A VH/VL pair against a bacterial Lrp/AsnC-type domain: notes on side chains at an interface

Consider a patch of protein surface that mixes arginines with glutamates, sets a few threonines and greasy side chains among them, and runs through glycines that offer no side chain at all. A binder here has to answer charge with opposite charge, cover the nonpolar spots, and find something to hold where the target shows only backbone. The target is a bacterial transcription regulator AsnC/Lrp ligand binding domain-containing protein. Proteins of the Lrp/AsnC family regulate transcription in bacteria, often in response to amino acids.

The binder is an antibody Fv, one VH and one VL domain. Structures and verdicts alike come from computation; nobody has tested any of this binding at the bench. Residues are numbered sequentially along each chain as shown, not by an antibody scheme.

Target sequence: MKAYVLIHVRPGSVPEVVRNLRRVGGILEANMTFGPYDVVAVVETTDVNRLGPLVAGEIQPIPGVLDTLTCLVVDPI
Starting VH and VL: VH: DVQLVESGGGLVQPGGSLRLSCTVSGISVSRLDITWVRQAPGKGLEYIGYILPLDETDYADSVKGRFTISKDTSKNTVYLQMNSLRAEDTAVYYCARWSIDTRGLDLWGQGTLVTVSS VL: DIQMTQSPSTLSASVGDRVTITCQSSQNLYNPYRLSWYQQKPGKAPKLLIYWASNLQSGVPSRFSGSGSGTEFTLTISSLQPDDFATYYCAGRGSGATITFGQGTKLEIK

Computed backbone of the complex, before any changes:
């Protein structure tokens, strides 16, 4: 299962946050974005219940991360 | 099924070089966190290094500067290049998948033996 | 880097015994997500037993259990079976992505 983690970052901290995300195990993509969120990370897991510990334990503690929103990719049918 | 198979082990002289391969089946290597772990005869497990999906690598202090981890997505293979080999590098070398779900090494290859001896 | 220290180094026990192996980290791990246990039989690759300090990996018998937090963690086998004679390793992950193994505990038949 695939998820997008939308990350709101303190102004000026985007490069540092992206650099730190690239060192987190299981991150498949980490890109700066233009829009209401500053960085989008892509992760995959076999169990949706594993996303919370990743986000809370590995992403949210990164210096410069203000807030996160996780969007789980689902099959429309 | 995802499988990991190590190969390329053998006998090598001190100061020599050897490249190990970790061939992945069942999934693209570009999506995996691969860790190398070794075990000297009769000893415990020792972390060697990793490569992440975004190509970040890290190495244990004991091998830093001598060992390099890389991957070739066209061959679906992770490599461990070992240079300036020493007798203490004699070990069985494993590649293992680090899983985000377990935060552990939940899939291991069978290992390949490297012997560094005159 | 963190250091993981296991005790005992060797444990002799009989089938049916309850055994406990202890693992201590040099630093607080803060989250049990960072502690795992492995079993290795002679001539075989290690196998993940327990992740997140207390969660059983798929296919692991319920006689295995894990507990602990912070700097102290335990692996317990409630009723030892012949298949359980092996070497057991804890592993912890510190602030980098580096994994550190304990030195191992060899569980031998008495």
């Amino acid at each position: 299962m695939k998820a997008y983690v939308l990350i709101h970052v303190r102004p000026g901290s985007v490069p540092e946050v992206v650099r730190n995300l690239r060192r987190v195990g299981g991150i498949l993509e980490a890109n700066m974005t233009f829009g209401p969120y500053d960085v989008v990370a892509v992760v995959e897991t076999t169990d949706v219940n594993r996303l919370g510990p990743l986000v809370a334990g590995e992403i949210q503690p990164i210096p410069g991360v203000l807030d996160t929103l996780t969007c789980l990719v689902v099959d429309p049918i | 099924d995802v499988q990991l198979v190590e190969s390329g082990g053998g006998l090598v002289q001190p100061g020599g070089s050897l490249r190990l391969s970790c061939t992945v089946s069942g999934i693209s290597v570009s999506r995996l966190d691969i860790t190398w772990v070794r075990q000297a005869p009769g000893k415990g497990l020792e972390y060697i290094g990793y490569i992440l999906p975004l190509d970040e690598t890290d190495y244990a202090d004991s091998v830093k500067g001598r060992f390099t981890i890389s991957k070739d997505t066209s061959k679906n293979t992770v490599y461990l290049q070992m240079n300036s080999l020493r007798a203490e590098d004699t070990a069985v070398y494993y590649c293992a998948r680090w899983s985000i779900d377990t935060r552990g090494l939940d899939l291991w290859g069978q290992g390949t033996l490297v012997t560094v001896s005159s | 880097d963190i250091q993981m220290t296991q005790s005992p180094s060797t444990l002799s026990a009989s089938v049916g015994d309850r055994v406990t192996i202890t693992c201590q980290s040099s630093q607080n791990l803060y989250n049990p997500y960072r502690l795992s246990w492995y079993q290795q039989k002679p001539g075989k690759a290690p196998k993940l037993l327990i992740y997140w300090a207390s969660n059983l990996q798929s296919g692991v018998p319920s006689r295995f259990s894990g507990s602990g937090s912070g700097t102290e963690f335990t692996l317990t086998i409630s009723s030892l079976q012949p298949d359980d004679f092996a070497t057991y390793y804890c592993a912890g992950r510190g602030s980098g992505a580096t994994i550190t193994f304990g030195q191992g505990t060899k569980l031998e038949i008495k």

In the starting model, VH does most of the work. Arg31 in CDR-H1 forms a salt bridge with target Glu44, and Asp33 hydrogen-bonds to the backbone of target Gly26. Pro53 and Leu54 in CDR-H2 cover target Leu28, while Glu56 pairs with target Arg23. In CDR-H3, Asp101 meets target Thr45, Thr46 and Arg50, and Arg103 pairs with target Glu58. VL adds Tyr51 and Trp52 near target Arg50, and Arg93 opposite Glu58. Each mutant below is compared with the incumbent, the best design so far.

The first mutant swaps VL Arg93 to Lys, in CDR-L3. The variant's affinity for the target is estimated to be higher than that of the starting design. Arg93 forms a salt bridge with target Glu58, and Lys93 keeps it, as expected when one positive side chain replaces another. Elsewhere, the backbone of VH Leu54 gains a hydrogen bond to target Arg22, and VL Tyr33 loses its contact with target Pro53. These shifts don't clearly explain the gain. Lys93 is carried forward.

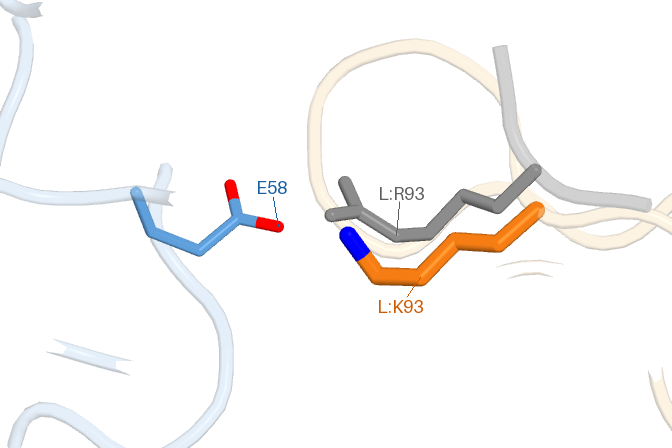
VL Arg93 to Lys beside target Glu58, with the old side chain gray, the new one orange and the target residue blue. Throughout, dashed lines are the polar contacts of just the one model drawn; the discussion ignores those that don't recur across predictions.

Next comes VH Asp101 to Tyr, in CDR-H3. Here's my read on it: probably a loss in affinity, and a large one. In the incumbent, Asp101 touches target Thr45, Thr46 and Arg50 and hydrogen-bonds to both threonines and to the backbone of Thr46; its own backbone also bonds to Arg50. With Tyr101 the model finds no placement it can trust, so the new contacts are unknown. A likely reason is that a large, neutral ring can't stand in for a small, charged side chain. Asp101 stays.

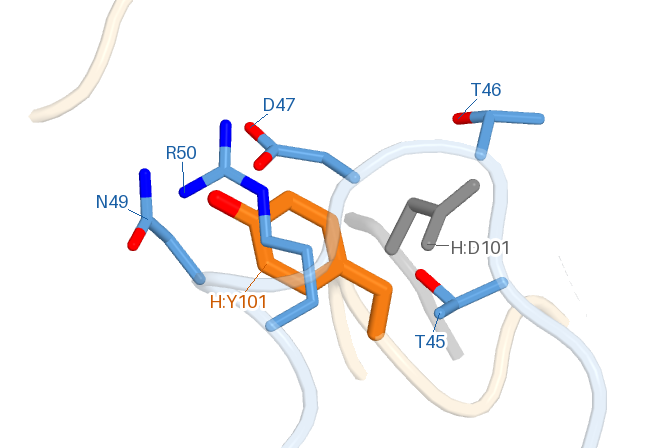
VH Asp101 to Tyr, laid onto the earlier design's pose, with target Thr45, Thr46, Asp47, Asn49 and Arg50.

The next mutant swaps VH Asp33 to Ile, in CDR-H1. Probably, this leaves the binder holding the target much less tightly. Asp33 rests against target Gly25, and its side chain hydrogen-bonds to the backbone of Gly26. The pose with Ile33 is too uncertain to read contacts from. Ile has no charge and no polar group, so it presumably can't replace that hydrogen bond. The incumbent is unchanged.

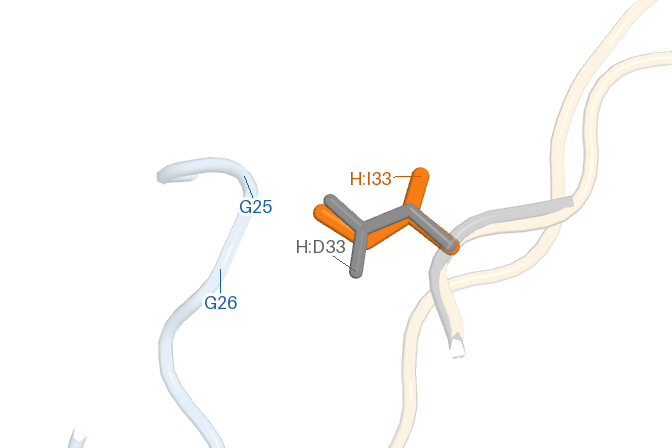
VH Asp33 to Ile, laid onto the earlier design's pose, with target Gly25 and Gly26.

Now VH Asp101 to Leu, back in CDR-H3. When this swap is applied, predicted contact with the target should weaken greatly. What is at stake is the same set of hydrogen bonds around target Thr45, Thr46 and Arg50, and again no reliable pose emerges. Leu is smaller than Tyr but wholly nonpolar, and it too lacks the charge, which probably counts against it. Asp101 remains in the incumbent.

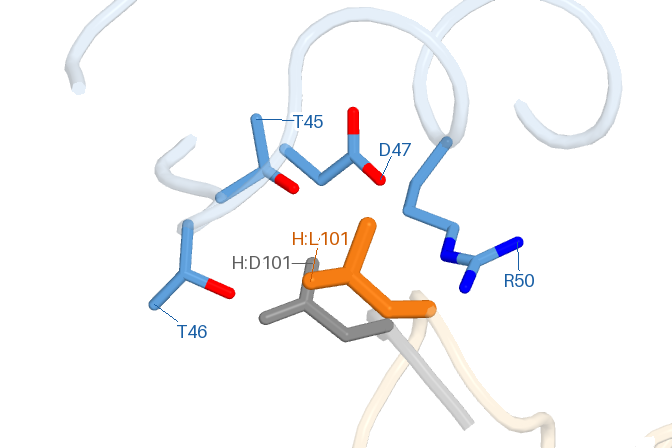
VH Asp101 to Leu, laid onto the earlier design's pose, with target Thr45, Thr46, Asp47 and Arg50.

VH Arg31 to Asn changes the charged end of CDR-H1. Set against the incumbent, this variant is predicted to be a much weaker binder of the target. Arg31 lies against target Leu28 and forms a salt bridge with Glu44. The model is unsure where Asn31 goes, but Asn is neutral, so it can't form a salt bridge, and that is the probable cost. Arg31 is kept.

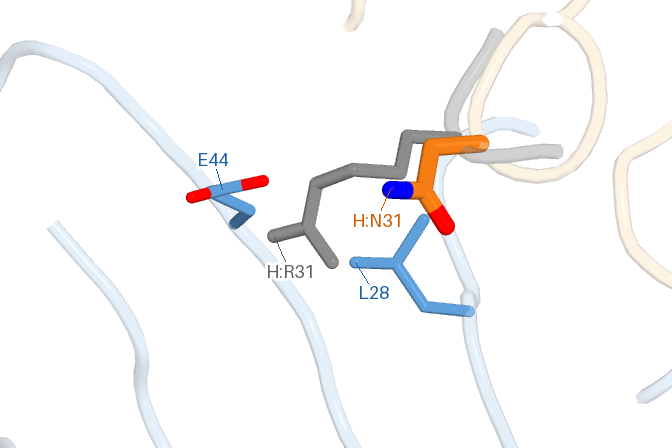
VH Arg31 to Asn, with target Leu28 and Glu44.

The following mutant carries two swaps, VH Trp98 to Phe in CDR-H3 and VL Gly94 to Leu in CDR-L3. Following them, the modelled complex shows impaired binding. Trp98 sits on target Gly25, and Phe98 still does. Position 94 has no lasting contact with the target before or after. VL Tyr33 regains target Pro53, while the backbone of VH Leu54 loses its hydrogen bond to Arg22. The contacts don't say which swap does the harm, and neither is adopted.

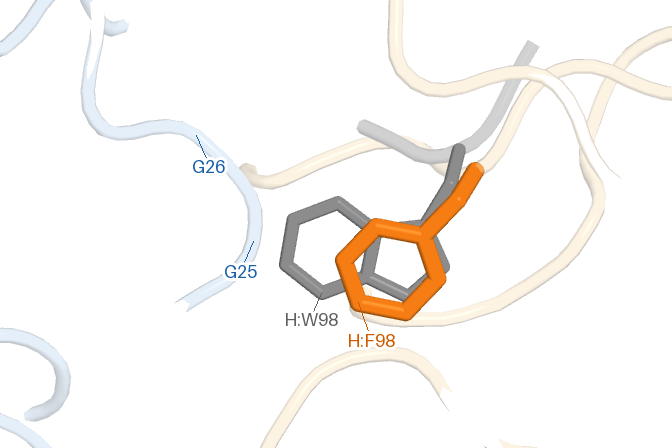
VH Trp98 to Phe, in the mutant that also carries VL Gly94 to Leu, with target Gly25 and Gly26.

Another pair: VH Trp98 to Thr and VL Trp52 to Tyr, the latter in CDR-L2. The variant's affinity for the target is estimated to be lower than that of the incumbent. Thr98 loses the contact with target Gly25, perhaps because it is so much smaller than Trp. Trp52 covers target Arg50 and Pro53; Tyr52 keeps Arg50, adding a hydrogen bond, but gives up Pro53. VL Tyr51 loses its own bond to Arg50. There are gains too, with VH Leu54 reaching Ile27 and VH Arg103 bonding to the backbone of Gly25. The two swaps can't be separated here, and both are dropped.

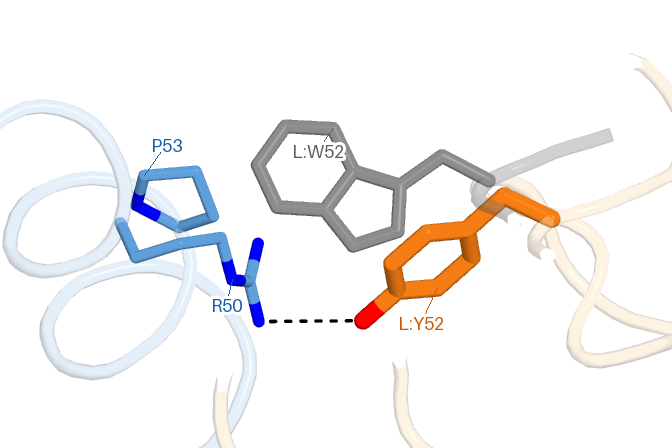
VL Trp52 to Tyr, in the mutant that also carries VH Trp98 to Thr, with target Arg50 and Pro53.

VH Trp98 to Phe now appears alone. Here's my read: probably a loss in affinity, and a large one. Trp98 contacts target Gly25, but this time the model gives no dependable position for Phe98. Phe is a smaller aromatic, so it may fill the space less well, though the earlier pair showed that it can still reach Gly25. Trp98 stays for now.

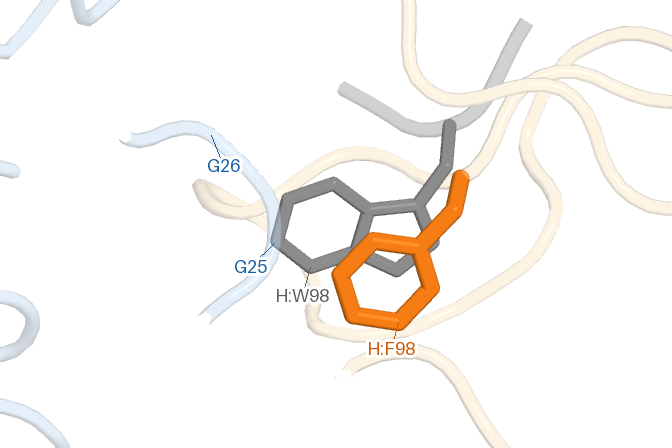
VH Trp98 to Phe as a single swap, with target Gly25 and Gly26.

VH Arg31 to Tyr returns to CDR-H1. Probably, it leaves the binder gripping the target far less tightly. Arg31 brings its salt bridge to target Glu44 and its contact with Leu28; the modelled location of Tyr31 can't be relied on. Like Asn, Tyr is neutral, and the missing positive charge is again the likeliest explanation. The incumbent keeps Arg31.

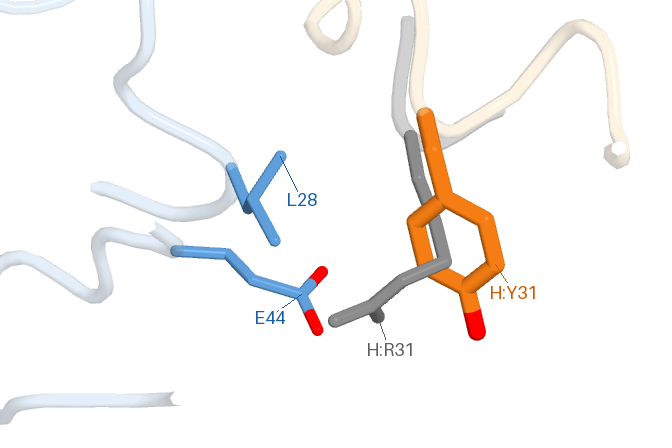
VH Arg31 to Tyr, with target Leu28 and Glu44.

The next mutant combines VH Arg31 to Asp with VH Leu54 to Ile, the second in CDR-H2. When both are applied, contact with the target should weaken greatly, by the model's estimate. Leu54 covers target Arg22, Leu28 and Glu29, and neither new residue is placed with any certainty. Asp31 would bring a negative charge towards the negative Glu44, a likely source of repulsion. The share due to Ile54 can't be told. Neither swap is kept.

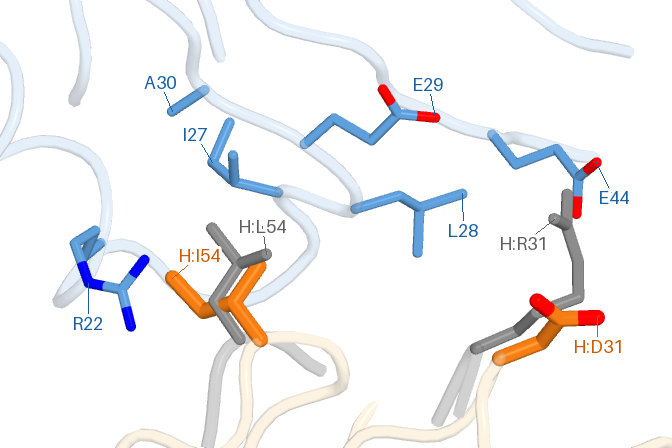
VH Arg31 to Asp and Leu54 to Ile, laid onto the earlier design's pose, with target Arg22, Ile27, Leu28, Glu29, Ala30 and Glu44.

VH Leu52 to Val trims a side chain in CDR-H2. Set against the incumbent, the variant is predicted to be an equivalent binder of the target. Leu52 rests on target Arg23; the shorter Val52 makes only slight contact with Arg22, Arg23 and Gly25. VH Leu54 gains Ile27 and VL Tyr33 gains Pro53, but Leu54 loses its backbone bond to Arg22 and Asp101 its bond to Thr45. Gains and losses perhaps cancel. Leu52 remains.

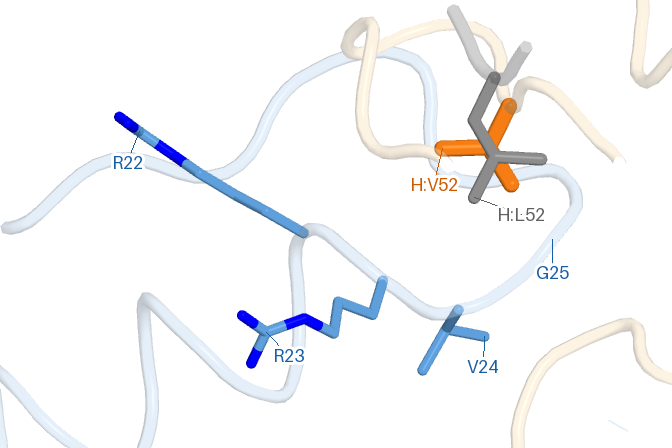
VH Leu52 to Val, with target Arg22, Arg23, Val24 and Gly25.

One position along is VH Pro53 to Ile. Following this swap, the modelled complex shows greatly improved binding. Pro53 touches target Leu28; Ile53 touches Leu28 and Gly26, and neighbouring Leu54 now reaches Ile27. Asp101 gives up its hydrogen bond to Thr45. The larger nonpolar side chain probably suits this greasy stretch of the target better. Ile53 joins Lys93 in the new incumbent.

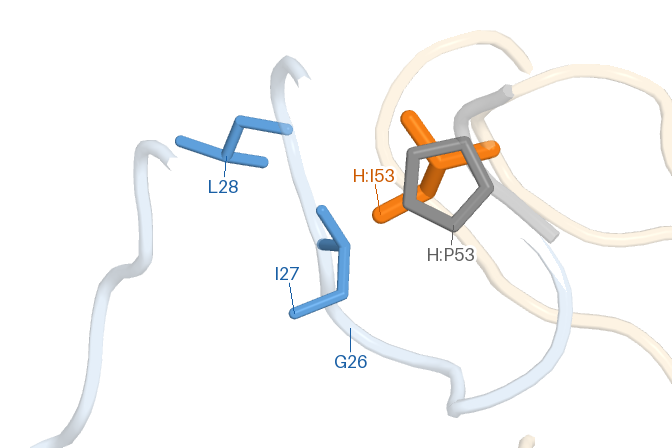
VH Pro53 to Ile, with target Gly26, Ile27 and Leu28.

With that background, VH Leu52 to Met is tried. The variant's affinity is estimated to be far lower than that of the incumbent. Leu52 now contacts target Arg23 and Gly25, and Met52 holds only Arg23. Met is longer and more flexible, which may suit the spot poorly, but one lost contact looks small beside so large a predicted drop. Leu52 stays.

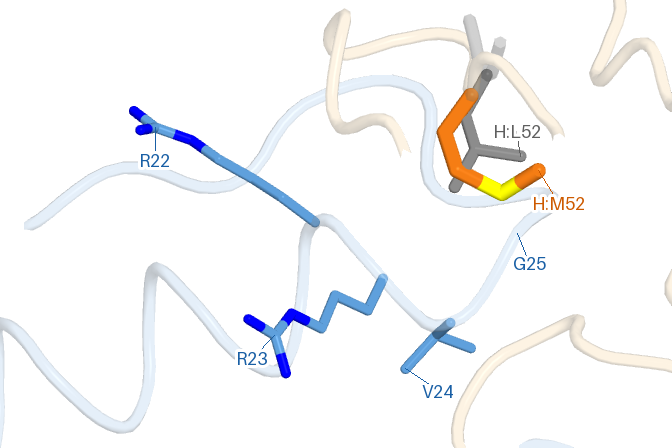
VH Leu52 to Met, with target Arg22, Arg23, Val24 and Gly25.

Two VH swaps come together next, Asp33 to Asn and Ile100 to Thr. Here's my read: probably a loss in affinity, again a large one. Asp33 serves Gly25 and the backbone of Gly26, while Ile100 in CDR-H3 lies against target Gly26 and Leu54. The model can't place either replacement convincingly. Asn gives up a charge and Thr gives up nonpolar surface; either could matter, and this mutant can't tell us which. Both are set aside.

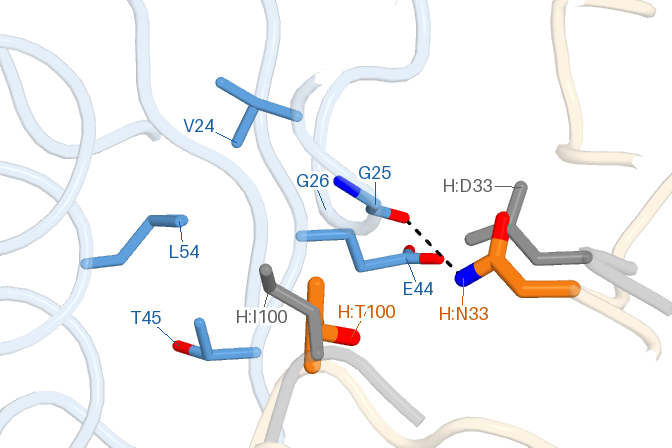
VH Asp33 to Asn and Ile100 to Thr, with target Val24, Gly25, Gly26, Glu44, Thr45 and Leu54.

VH Asp33 to Asn alone isolates half of that pair. Probably, it leaves the binder holding the target much less tightly. This time the pose is readable: Asn33 still touches Gly25, but its hydrogen bond goes to the backbone of Gly25 instead of Gly26, and Ile53 loses Gly26. Since Asn is polar but neutral, the lost negative charge is a reasonable suspect. Asp33 is retained.

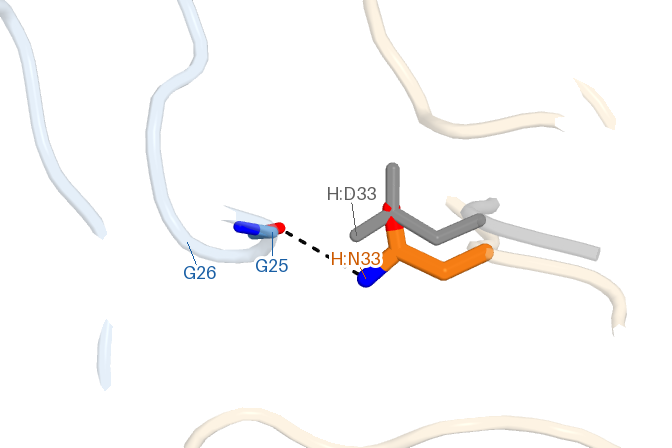
VH Asp33 to Asn as a single swap, with target Gly25 and Gly26.

VH Tyr50 to Gln lies at the start of CDR-H2. When it is applied, predicted contact with the target should weaken. Tyr50 only grazes target Arg23, and Gln50 has no lasting contact. The more telling change is in the other chain, where VL Lys93 loses its salt bridge with Glu58. Losing that charge pairing probably contributes, though the contacts don't show how the swap causes it. Tyr50 stays.

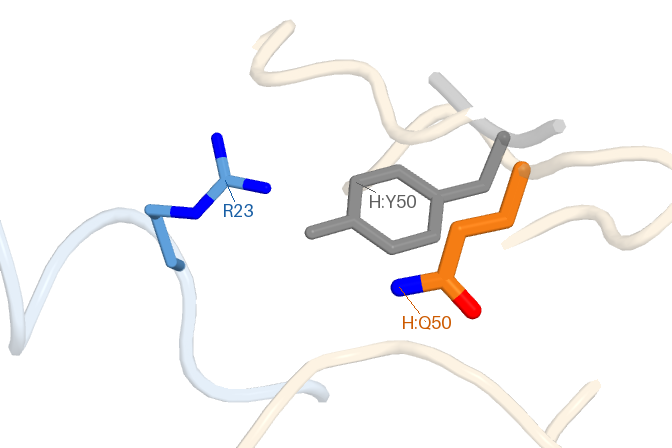
VH Tyr50 to Gln, with target Arg23.

Another cross-chain pair follows: VH Trp98 to Phe and VL Tyr33 to Leu, in CDR-L1. Set against the incumbent, the variant is predicted to be a stronger binder of the target. Phe98 keeps Gly25, while Leu33 loses the contact Tyr33 had with Pro53. VH Ile100 gains Gly25 and Glu58, and VL Pro32 gains Gly57; VH Leu52 loses Gly25 and Ile53 loses Gly26. The new contacts may outweigh the lost ones. Phe98 did badly alone, but on a design that still had Pro53, so credit can't be divided. Both swaps enter the incumbent.

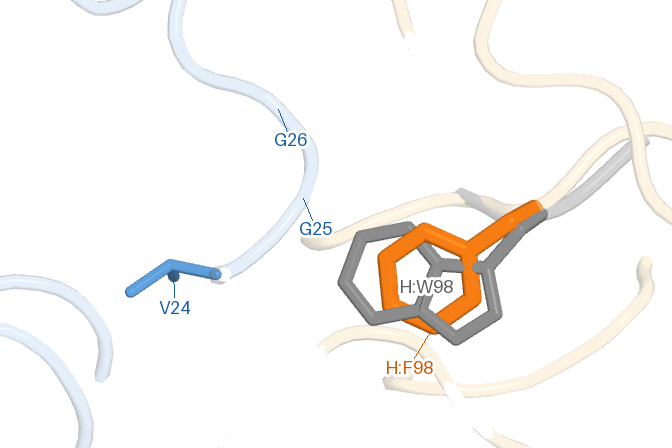
VH Trp98 to Phe, in the mutant that also carries VL Tyr33 to Leu, with target Val24, Gly25 and Gly26.

Last, VH Asp101 to Phe. Following this swap, the modelled complex shows severely impaired binding. Phe101 does touch the target, at Glu44, Thr45, Arg50 and Leu54, but Asp101's hydrogen bonds to Thr46 and Arg50 are gone. Phe98 also loses Gly25. A nonpolar ring adds surface but can't replace the polar contacts, which is the probable reason. Asp101 stays.

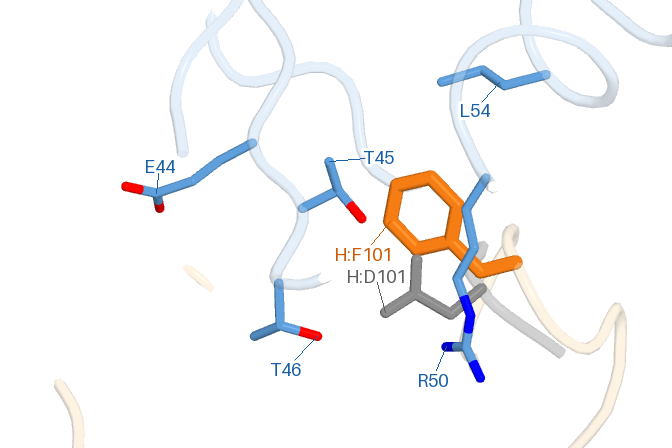
VH Asp101 to Phe, with target Glu44, Thr45, Thr46, Arg50 and Leu54.

The overall best is therefore the incumbent with four changes from the start: VH Pro53 to Ile, VH Trp98 to Phe, VL Tyr33 to Leu and VL Arg93 to Lys. It is predicted to bind far better than the starting design.

Final VH and VL: VH: DVQLVESGGGLVQPGGSLRLSCTVSGISVSRLDITWVRQAPGKGLEYIGYILILDETDYADSVKGRFTISKDTSKNTVYLQMNSLRAEDTAVYYCARFSIDTRGLDLWGQGTLVTVSS VL: DIQMTQSPSTLSASVGDRVTITCQSSQNLYNPLRLSWYQQKPGKAPKLLIYWASNLQSGVPSRFSGSGSGTEFTLTISSLQPDDFATYYCAGKGSGATITFGQGTKLEIK

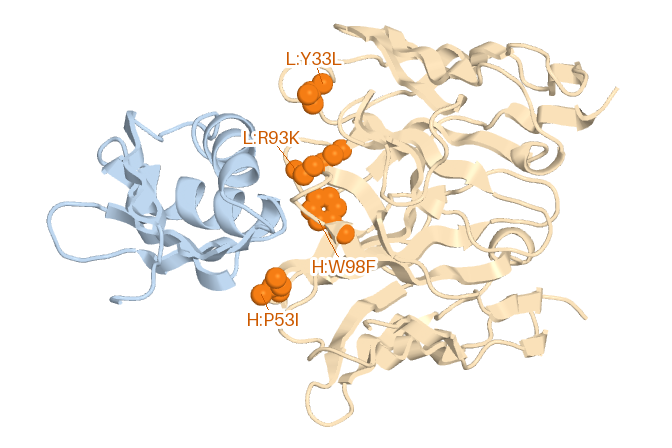
The whole final complex, with the target pale blue, the binder pale orange and the side chains that differ from the start shown as orange spheres.

What does this target want from a binder? The predictions favor matching its charges first. VH position 31 wants a positive side chain opposite Glu44: neutral Asn and Tyr both do badly, and so does negative Asp, though only alongside a second swap. VL position 93 accepts either positive residue opposite Glu58, with Lys preferred to Arg. VH Glu56 and Arg103 also form salt bridges, with the Arg22/Arg23 pair and with Glu58, but neither was varied.

VH positions 33 and 101 want Asp. At 33, neither nonpolar Ile nor neutral Asn will do; at 101, Tyr, Leu and Phe all cost a great deal. Avoid trading these small, charged side chains for bulk.

The nonpolar stretch around Ile27 and Leu28 favors Ile over Pro at VH 53. Leu54 beside it makes broad contact, but its only replacement came with a change at 31. At VH 52, Val is about as good as Leu and Met much worse, judged on different backgrounds. VH 50 prefers Tyr to Gln.

Other positions stay open. At VH 98, Phe is predicted to hurt alone and to help alongside VL Leu33 once Ile53 is present, so its value may depend on its surroundings. Thr at VH 98 or 100, and the changes at VL 52 and 94, were seen only in losing pairs. The predictions favor keeping the charged anchors, building nonpolar contact around them, and retesting paired swaps one at a time.